# A minibinder for rat ADP-ribosylation factor-like protein 11

Target sequence: GSVNSRGHKAQVVMLGLDCAGKTTILYKLKGNRLVDTLPTVGFNVEPLEAPGHVSLTLWDIGGQTQLRATWKDYLEGIDLLVYVLDSTDEARLPEAVAELEEVLEDPNMAGVPFLVLANKQEAPDALPLLEIRNRLDLERFQDHCWELRACSALTGQGLQEARQSLLHLLRS

Starting binder: SERNRRIKHNLMFLQLVFALLELYKETGGKPPEELKEEAIELLKPKMKFAEPDITDEDIEDLADRAVKRLEEILAQ

Backbone model:
């Protein structure tokens, strides 16, 4: 949904396995006036005074499979999901795909747009974006608007495009 | 707004459940009620940063709910 149609702040949640780079991405997005407060690992919901009125919340619950059913029930009402992948961690890619699938298949997430960030693309052992796209098979999520973007939190490459995708998806 | 506050409190609740589970594992299975105050101390600075006027009563309510939720998870 559009931020303007709701009148105020969009609620965006960032998920991903541990060490995927979520905190660094949050910090870099803050520098572009999407997040106007200090980044906090875990559970912050921050109002933004910038265009788009985006509140970004970082969740670091990777490796906590016992909690997945619990947190899905509390995602009701969010406006957009950002899912961060480590492009160099081929061994855990199936776990990340399964986590993303589980979240998106929950009835509370019906119709919620999502942005997948393939992070760490600057690394020489990163899987190419096309291979990541093939493994994710995102086309199956026909009832969601989604985008997939390559980025590097380390160098900043791709983060402006990620920001634009986030704002575009919030309008859908 | 009330929507944003509700979302914040839901997220605080979930982080409390996470902290309790980690403490439960670290202590070799202490009952979650016995871990409540430690989980509160671990997360109170973050909760107050996110909502500076959060009351101790709000924090206690969130922690009590988190204890109950973890007890339900562990019973499964």
């Amino acid at each position: 949904g559009s931020v303007n149609s709701r009148g105020h702040k969009a609620q965006v949640v960032m998920l991903g396995l541990d060490c995927a780079g979520k905190t660094t991405i949050l910090y870099k997005l803050k520098g572009n006036r999407l997040v106007d407060t200090l980044p906090t690992v875990g559970f912050n919901v921050e109002p933004l005074e910038a265009p788009g009125h985006v509140s970004l919340t970082l969740w670091d619950i990777g490796g906590q499979t016992q909690l997945r059913a619990t947190w899905k029930d509390y995602l009701e009402g969010i406006d957009l999901l950002v899912y961060v992948l480590d492009s160099t961690d081929e061994a855990r890619l199936p776990e990340a795909v399964a986590e993303l699938e589980e979240v998106l298949e929950d009835p509370n997430m019906a119709g919620v747009p999502f942005l997948v960030l393939a992070n760490k693309q600057e690394a020489p052992d990163a899987l190419p974006l096309l291979e990541i796209r093939n493994r994710l098979d995102l086309e199956r999520f026909q009832d969601h608007c989604w985008e997939l973007r390559a980025c590097s939190a380390l160098t900043g490459q791709g983060l402006q495009e990620a920001r634009q995708s986030l704002l575009h998806l919030l309008r859908s | 707004s009330e929507r944003n506050r509700r979302i914040k409190h839901n997220l605080m609740f979930l982080q409390l459940v996470f902290a309790l589970l980690e403490l439960y594992k670290e202590t070799g299975g202490k009952p979650p009620e016995e871990l409540k105050e430690e989980a509160i101390e671990l997360l109170k600075p973050k909760m107050k940063f996110a909502e500076p006027d959060i009351t101790d009563e709000d924090i206690e309510d969130l922690a009590d709910r988190a204890v109950k939720r973890l007890e339900e998870i562990l019973a499964q």

All structures and outcomes here are computed rather than measured, and may not reflect real binding.

## Mutant 1

The binder variant with Ile7 to Trp, Asn10 to Ile and Phe18 to Ile is predicted to bind less tightly than the starting design. All three changes lie in helix 1, but neither design docks reliably, so there are no contacts to explain the loss.

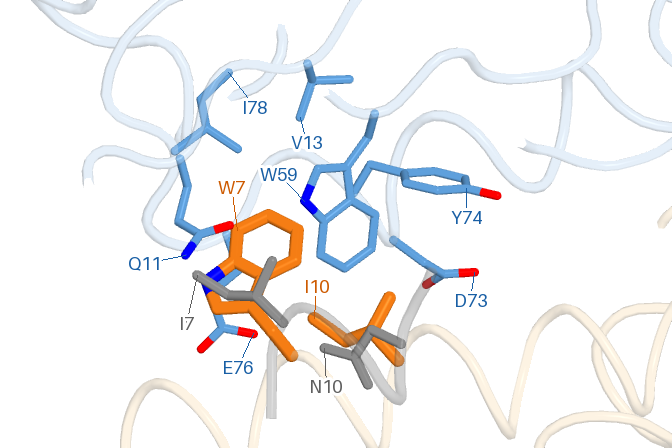
Ile7 to Trp and Asn10 to Ile, with old side chains gray, new ones orange, and target residues including Gln11, Trp59 and Tyr74 blue. Each close-up shows one of several predicted models, with close polar atoms joined by dashes; only those that persist from model to model count as bonds in the text.

## Mutant 2

With binder changes Arg3 to His, Ile7 to Ser and Ala50 to His, the modelled complex is looser than with the starting design. The first two sit in helix 1 and the last in helix 2. The binder's placement is too uncertain to suggest a cause.

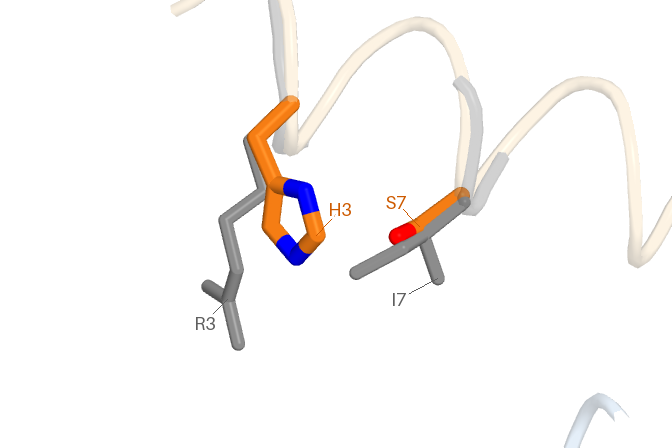
Arg3 to His and Ile7 to Ser, with the old binder overlaid on the new pose and no target residue near enough to draw.

## Mutant 3

Should the binder carry Lys25 to Val in helix 1, plus Lys46 to Trp and Phe49 to Lys in helix 2, its predicted affinity falls. Again there is no dependable interface to interpret.

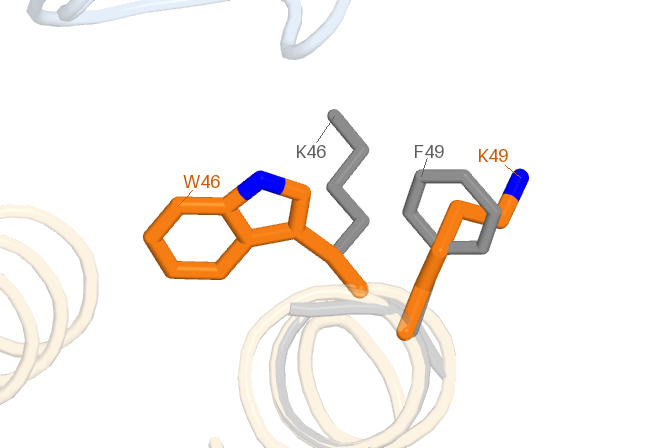
Lys46 to Trp and Phe49 to Lys, with the old binder superposed on the new pose and no target residue within drawing range.

## Mutant 4

With Asn4 to Asp, the binder's expected hold on the target stays about the same. A negative charge near the start of helix 1 is not enough to settle the docking.

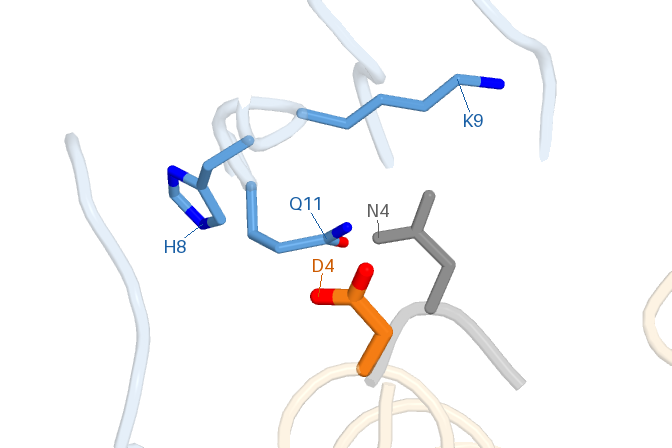
Asn4 to Asp, with target His8, Lys9 and Gln11.

## Mutant 5

Following Asn4 to Tyr and Gln15 to Tyr in helix 1, and Arg65 to Val in helix 3, the binder is predicted to bind about as strongly as before. Its position remains unresolved, and the starting design is still the current lead.

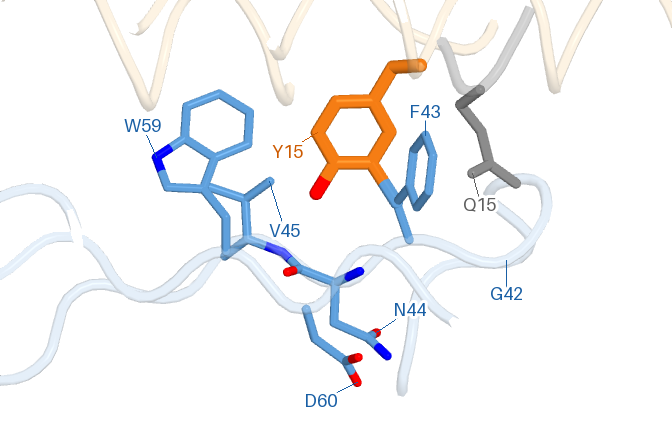
Gln15 to Tyr, with target Gly42, Phe43 and Trp59.

## Mutant 6

The variant combining Asn4 to Asp, Ile7 to Val and Gln15 to Gly is predicted to bind far more tightly, and becomes the current lead. Helix 1 now docks convincingly. Binder Asp4 rests against target His8, binder Val7 meets target Gln11, Gly77 and Ile78, and binder Gly15 just grazes target Gly42 and Phe43.

Removing the side chain at position 15 may let the helix approach more closely. Asp4 alone makes little difference in mutant 4, but this comparison cannot separate the other two changes.

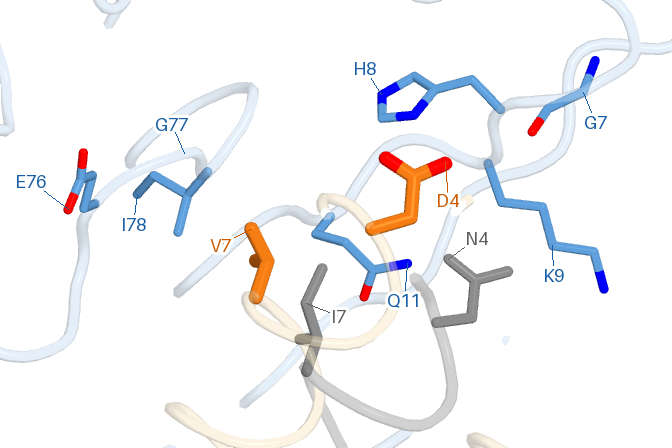
Ile7 to Val and Asn4 to Asp, with target His8, Gln11, Gly77 and Ile78.

## Mutant 7

With the binder bearing Glu22 to Val, Leu42 to Met and Arg69 to Thr, one per helix, the modelled complex is about as tight as the current lead's. Binder Val22 and Met42 both settle against target Val41. Meanwhile, binder position 69 loses its hydrogen bond to target Thr70, and binder Lys25 its bond to target Gln64. Nonpolar gains may offset polar losses; the changes are not kept.

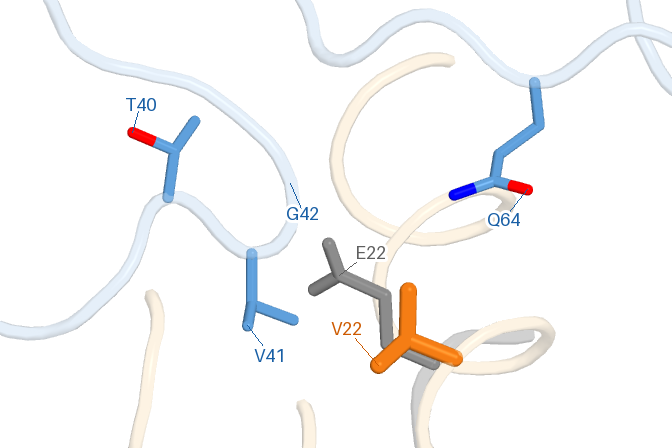
Glu22 to Val, with target Val41 and Gln64.

## Mutant 8

If the binder carries Lys8 to Ser, Leu11 to Ala and Leu14 to Ile in helix 1, its computed affinity drops. Ser8 gives up target Gln11, Ala11 loses target Val13 and Ile61, and Ile14 no longer reaches target Ile61 or Trp71. Shorter or differently branched side chains probably fill this largely hydrophobic surface less well, despite new polar contacts near the binder's N-terminus.

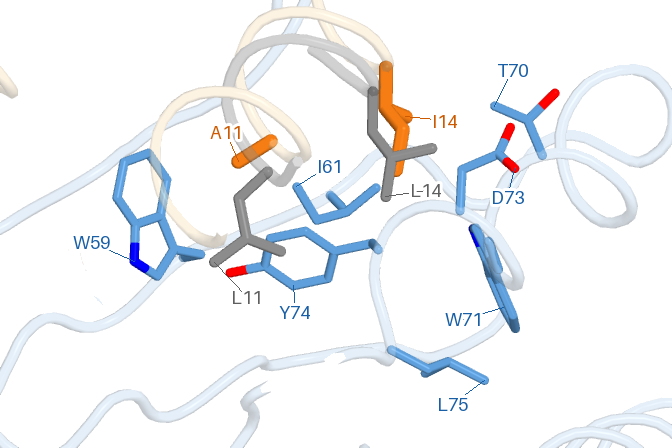
Leu14 to Ile and Leu11 to Ala, with target Trp59, Ile61, Trp71 and Tyr74.

## Mutant 9

With Asp4 to Asn in place, the binder's predicted grip is essentially unchanged. The amide keeps the contact with target His8 and adds hydrogen bonds to the target's Gln11 and Lys9 backbone. Such bonds may merely replace ones to water. The current lead keeps Asp4.

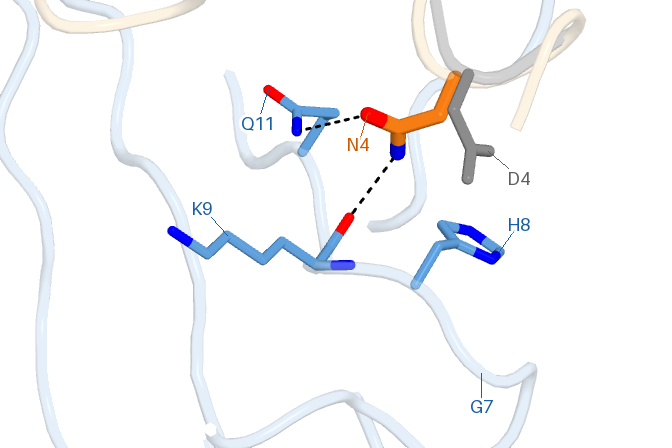
Asp4 to Asn, with target His8, Lys9 and Gln11.

## Mutant 10

After Leu14 to Trp, Leu21 to Ser and Leu42 to Lys, the binder is expected to bind more weakly. Its Trp14 picks up target Asp73 but loses target Ile61 and Trp71. Its Ser21 only brushes target Gln66 and Leu67, where leucine sits snugly, and its Lys42 brings a charge beside nonpolar target Val41. Any of these could contribute.

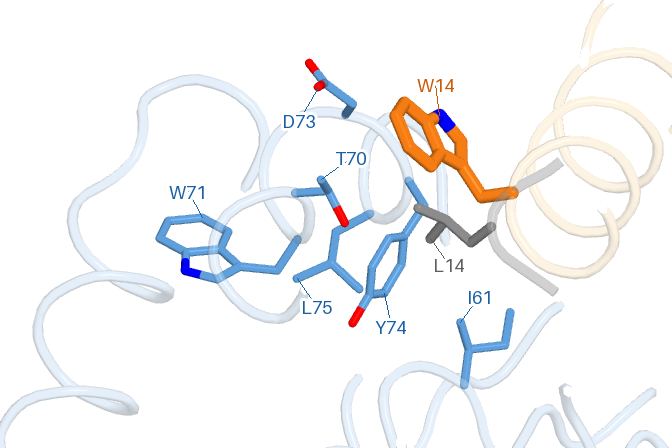
Leu14 to Trp, with target Ile61, Trp71, Asp73 and Tyr74.

## Mutant 11

The Phe49 to Tyr variant of the binder is predicted to bind more tightly, and becomes the current lead. At this helix 2 position, phenylalanine contacts only target Pro47. Tyrosine lies along the target strand at Val45, Glu46 and Pro47 and hydrogen-bonds to Glu46, so its hydroxyl plausibly anchors the ring. Elsewhere, binder Arg3 gains a salt bridge to target Asp79.

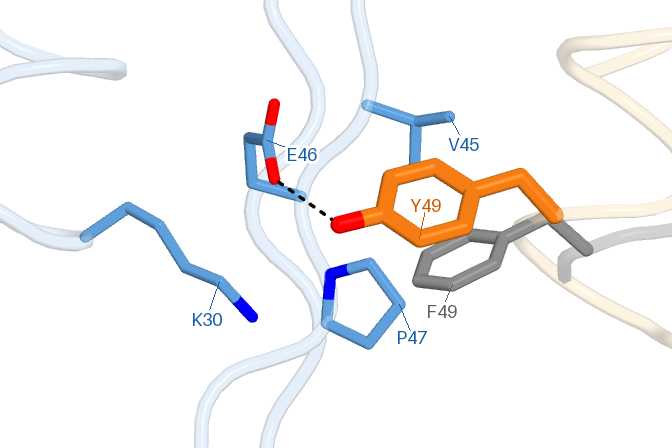
Phe49 to Tyr, with target Val45, Glu46 and Pro47.

## Mutant 12

With binder changes Asp4 to Asn, Val7 to Ile and Leu21 to Tyr, the computed complex is about as tight as that of the current lead, which stays. Position 4 shifts its hydrogen bond from target His8 to the target's Lys9 backbone, and Ile7 keeps valine's partners. Tyr21 retains target Leu67 but leaves target Gln64 and Gln66.

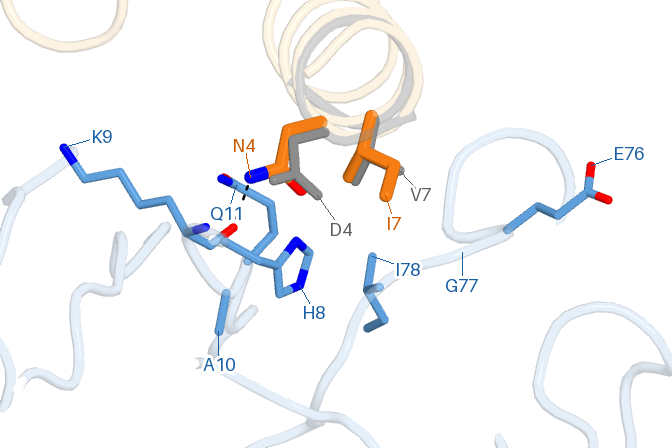
Val7 to Ile and Asp4 to Asn, with target His8, Lys9, Gln11 and Gly77.

## Mutant 13

Should the binder carry Leu21 to Tyr alone, its predicted affinity holds steady. The ring meets target Gln64, Gln66 and Leu67 just as leucine does, suggesting room for bulk but no reward for it. Leucine is retained.

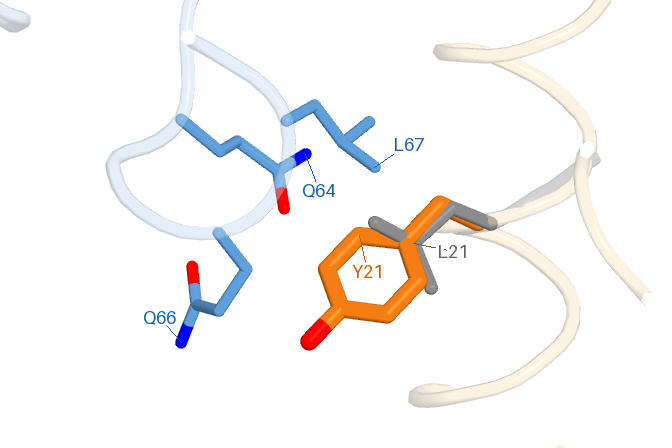
Leu21 to Tyr, with target Gln64, Gln66 and Leu67.

## Mutant 14

Given Val7 to Ile alone, the binder's modelled hold is much the same. Isoleucine still contacts target Gln11 and Gly77, though not target Ile78. Either branched side chain seems acceptable, and the current lead stands.

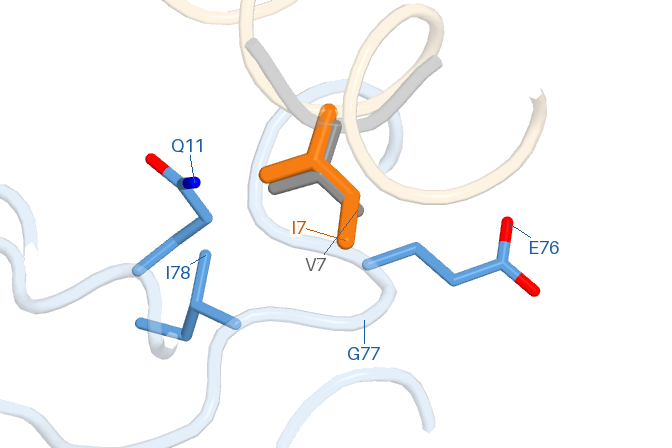
Val7 to Ile, with target Gln11, Gly77 and Ile78.

## Mutant 15

Following Val17 to Tyr, Leu21 to Asn and Lys46 to Leu, the binder is predicted to bind about as strongly as before. Its Tyr17 adds target Thr70, while its Asn21 keeps only target Leu67. Binder Leu46 gains target Val45 but forfeits lysine's hydrogen bonds to target Asn44 and the backbone of target Val41 and Phe43. The trades may cancel, and none is kept.

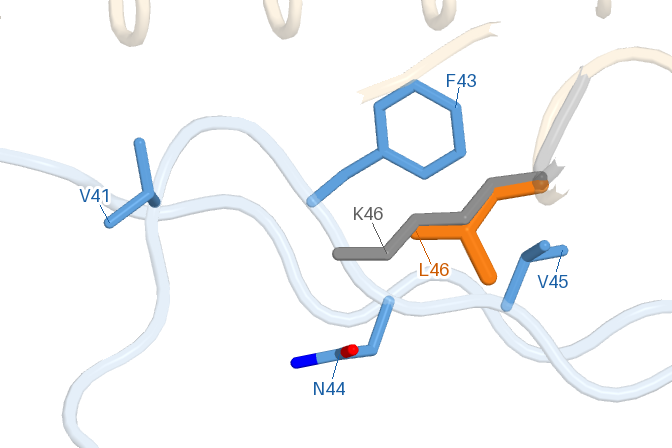
Lys46 to Leu, with target Val41, Phe43, Asn44 and Val45.

## Mutant 16

The variant with Asp4 to Asn, Val7 to Ile and Phe13 to Glu is predicted to bind more tightly, and becomes the current lead. Binder Asn4 hydrogen-bonds to target Gln11 instead of His8, and binder Ile7 sits against target Gln11 and Gly77. Further along helix 1, Glu13 keeps phenylalanine's contact with target Tyr74 and adds a hydrogen bond, a natural pairing of carboxylate and hydroxyl. Binder Arg69 also gains a salt bridge to target Asp73.

The first two changes are neutral in mutants 9 and 14, which hints at Glu13, but it is not tested alone.

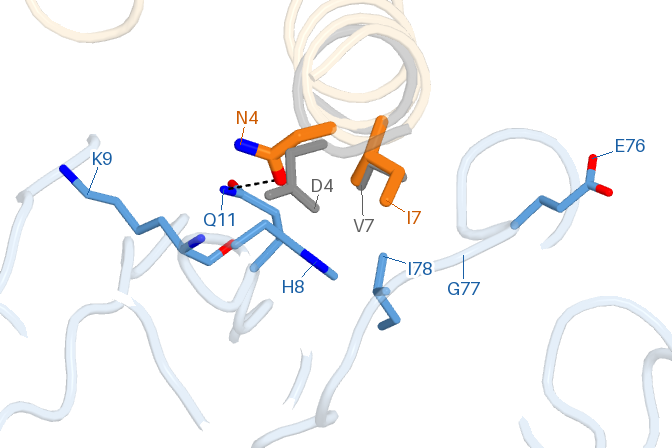
Val7 to Ile and Asp4 to Asn, with target His8, Gln11 and Gly77.

## Mutant 17

With the binder bearing Leu14 to Phe, Phe18 to Asn and Arg69 to Thr, the modelled complex is looser than the current lead's. Binder Phe14 keeps leucine's partners and adds target Leu67. Binder Asn18 hydrogen-bonds to target Gly62 and Gln64 but loses the ring's packing against target Gly42, Ile61 and Trp71. Binder Thr69 exchanges arginine's links to target Thr70 and Asp73 for a hydrogen bond to target Tyr74. Lost aromatic packing and the lost salt bridge are both plausible causes.

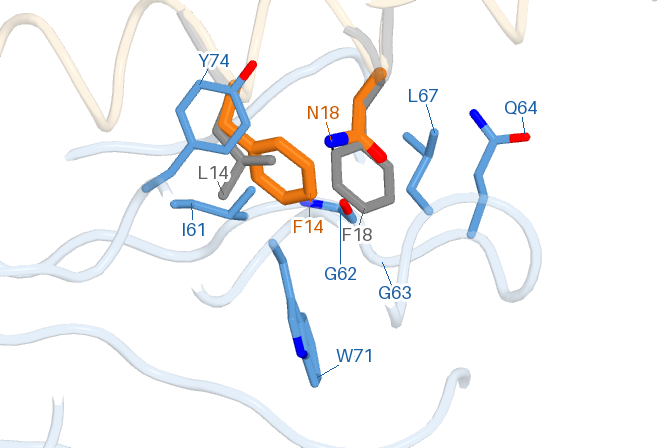
Phe18 to Asn and Leu14 to Phe, with target Ile61, Gly62, Leu67, Trp71 and Tyr74.

## What the predictions favor

The best design overall is mutant 16: SERNRRIKHNLMELGLVFALLELYKETGGKPPEELKEEAIELLKPKMKYAEPDITDEDIEDLADRAVKRLEEILAQ

It is predicted to bind far more tightly than the start, with a confidently modelled interface. Positions 4 and 7 are back to their starting residues, leaving Phe13 to Glu, Gln15 to Gly and Phe49 to Tyr as the net changes.

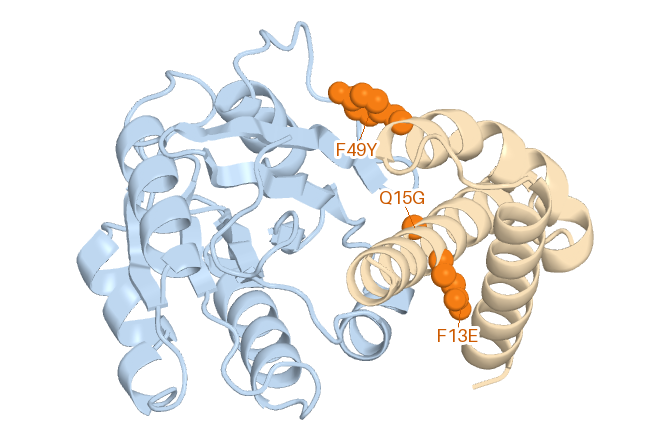
The final complex, with the target pale blue, the binder pale orange, and side chains that differ from the start as orange spheres.

The predictions favor a hydrophobic face on helix 1, with binder Leu11, Leu14 and Phe18 covering target Val13, Trp59, Ile61, Leu67, Trp71 and Tyr74. Alongside it, they appear to prefer glycine at position 15 and accommodate a hydrogen-bond acceptor at 13. On helix 2, they favor tyrosine over phenylalanine at 49, facing target Glu46.

Binder Lys46 and Arg69 supply polar links, though each can be replaced in some combinations without predicted cost. Position 4 accepts Asn or Asp, position 7 Val or Ile, and position 21 Leu or Tyr. The combinations to avoid are those that shrink or reshape the hydrophobic side chains at 11, 14 and 18: each one tried lowers predicted affinity, even where new polar contacts form.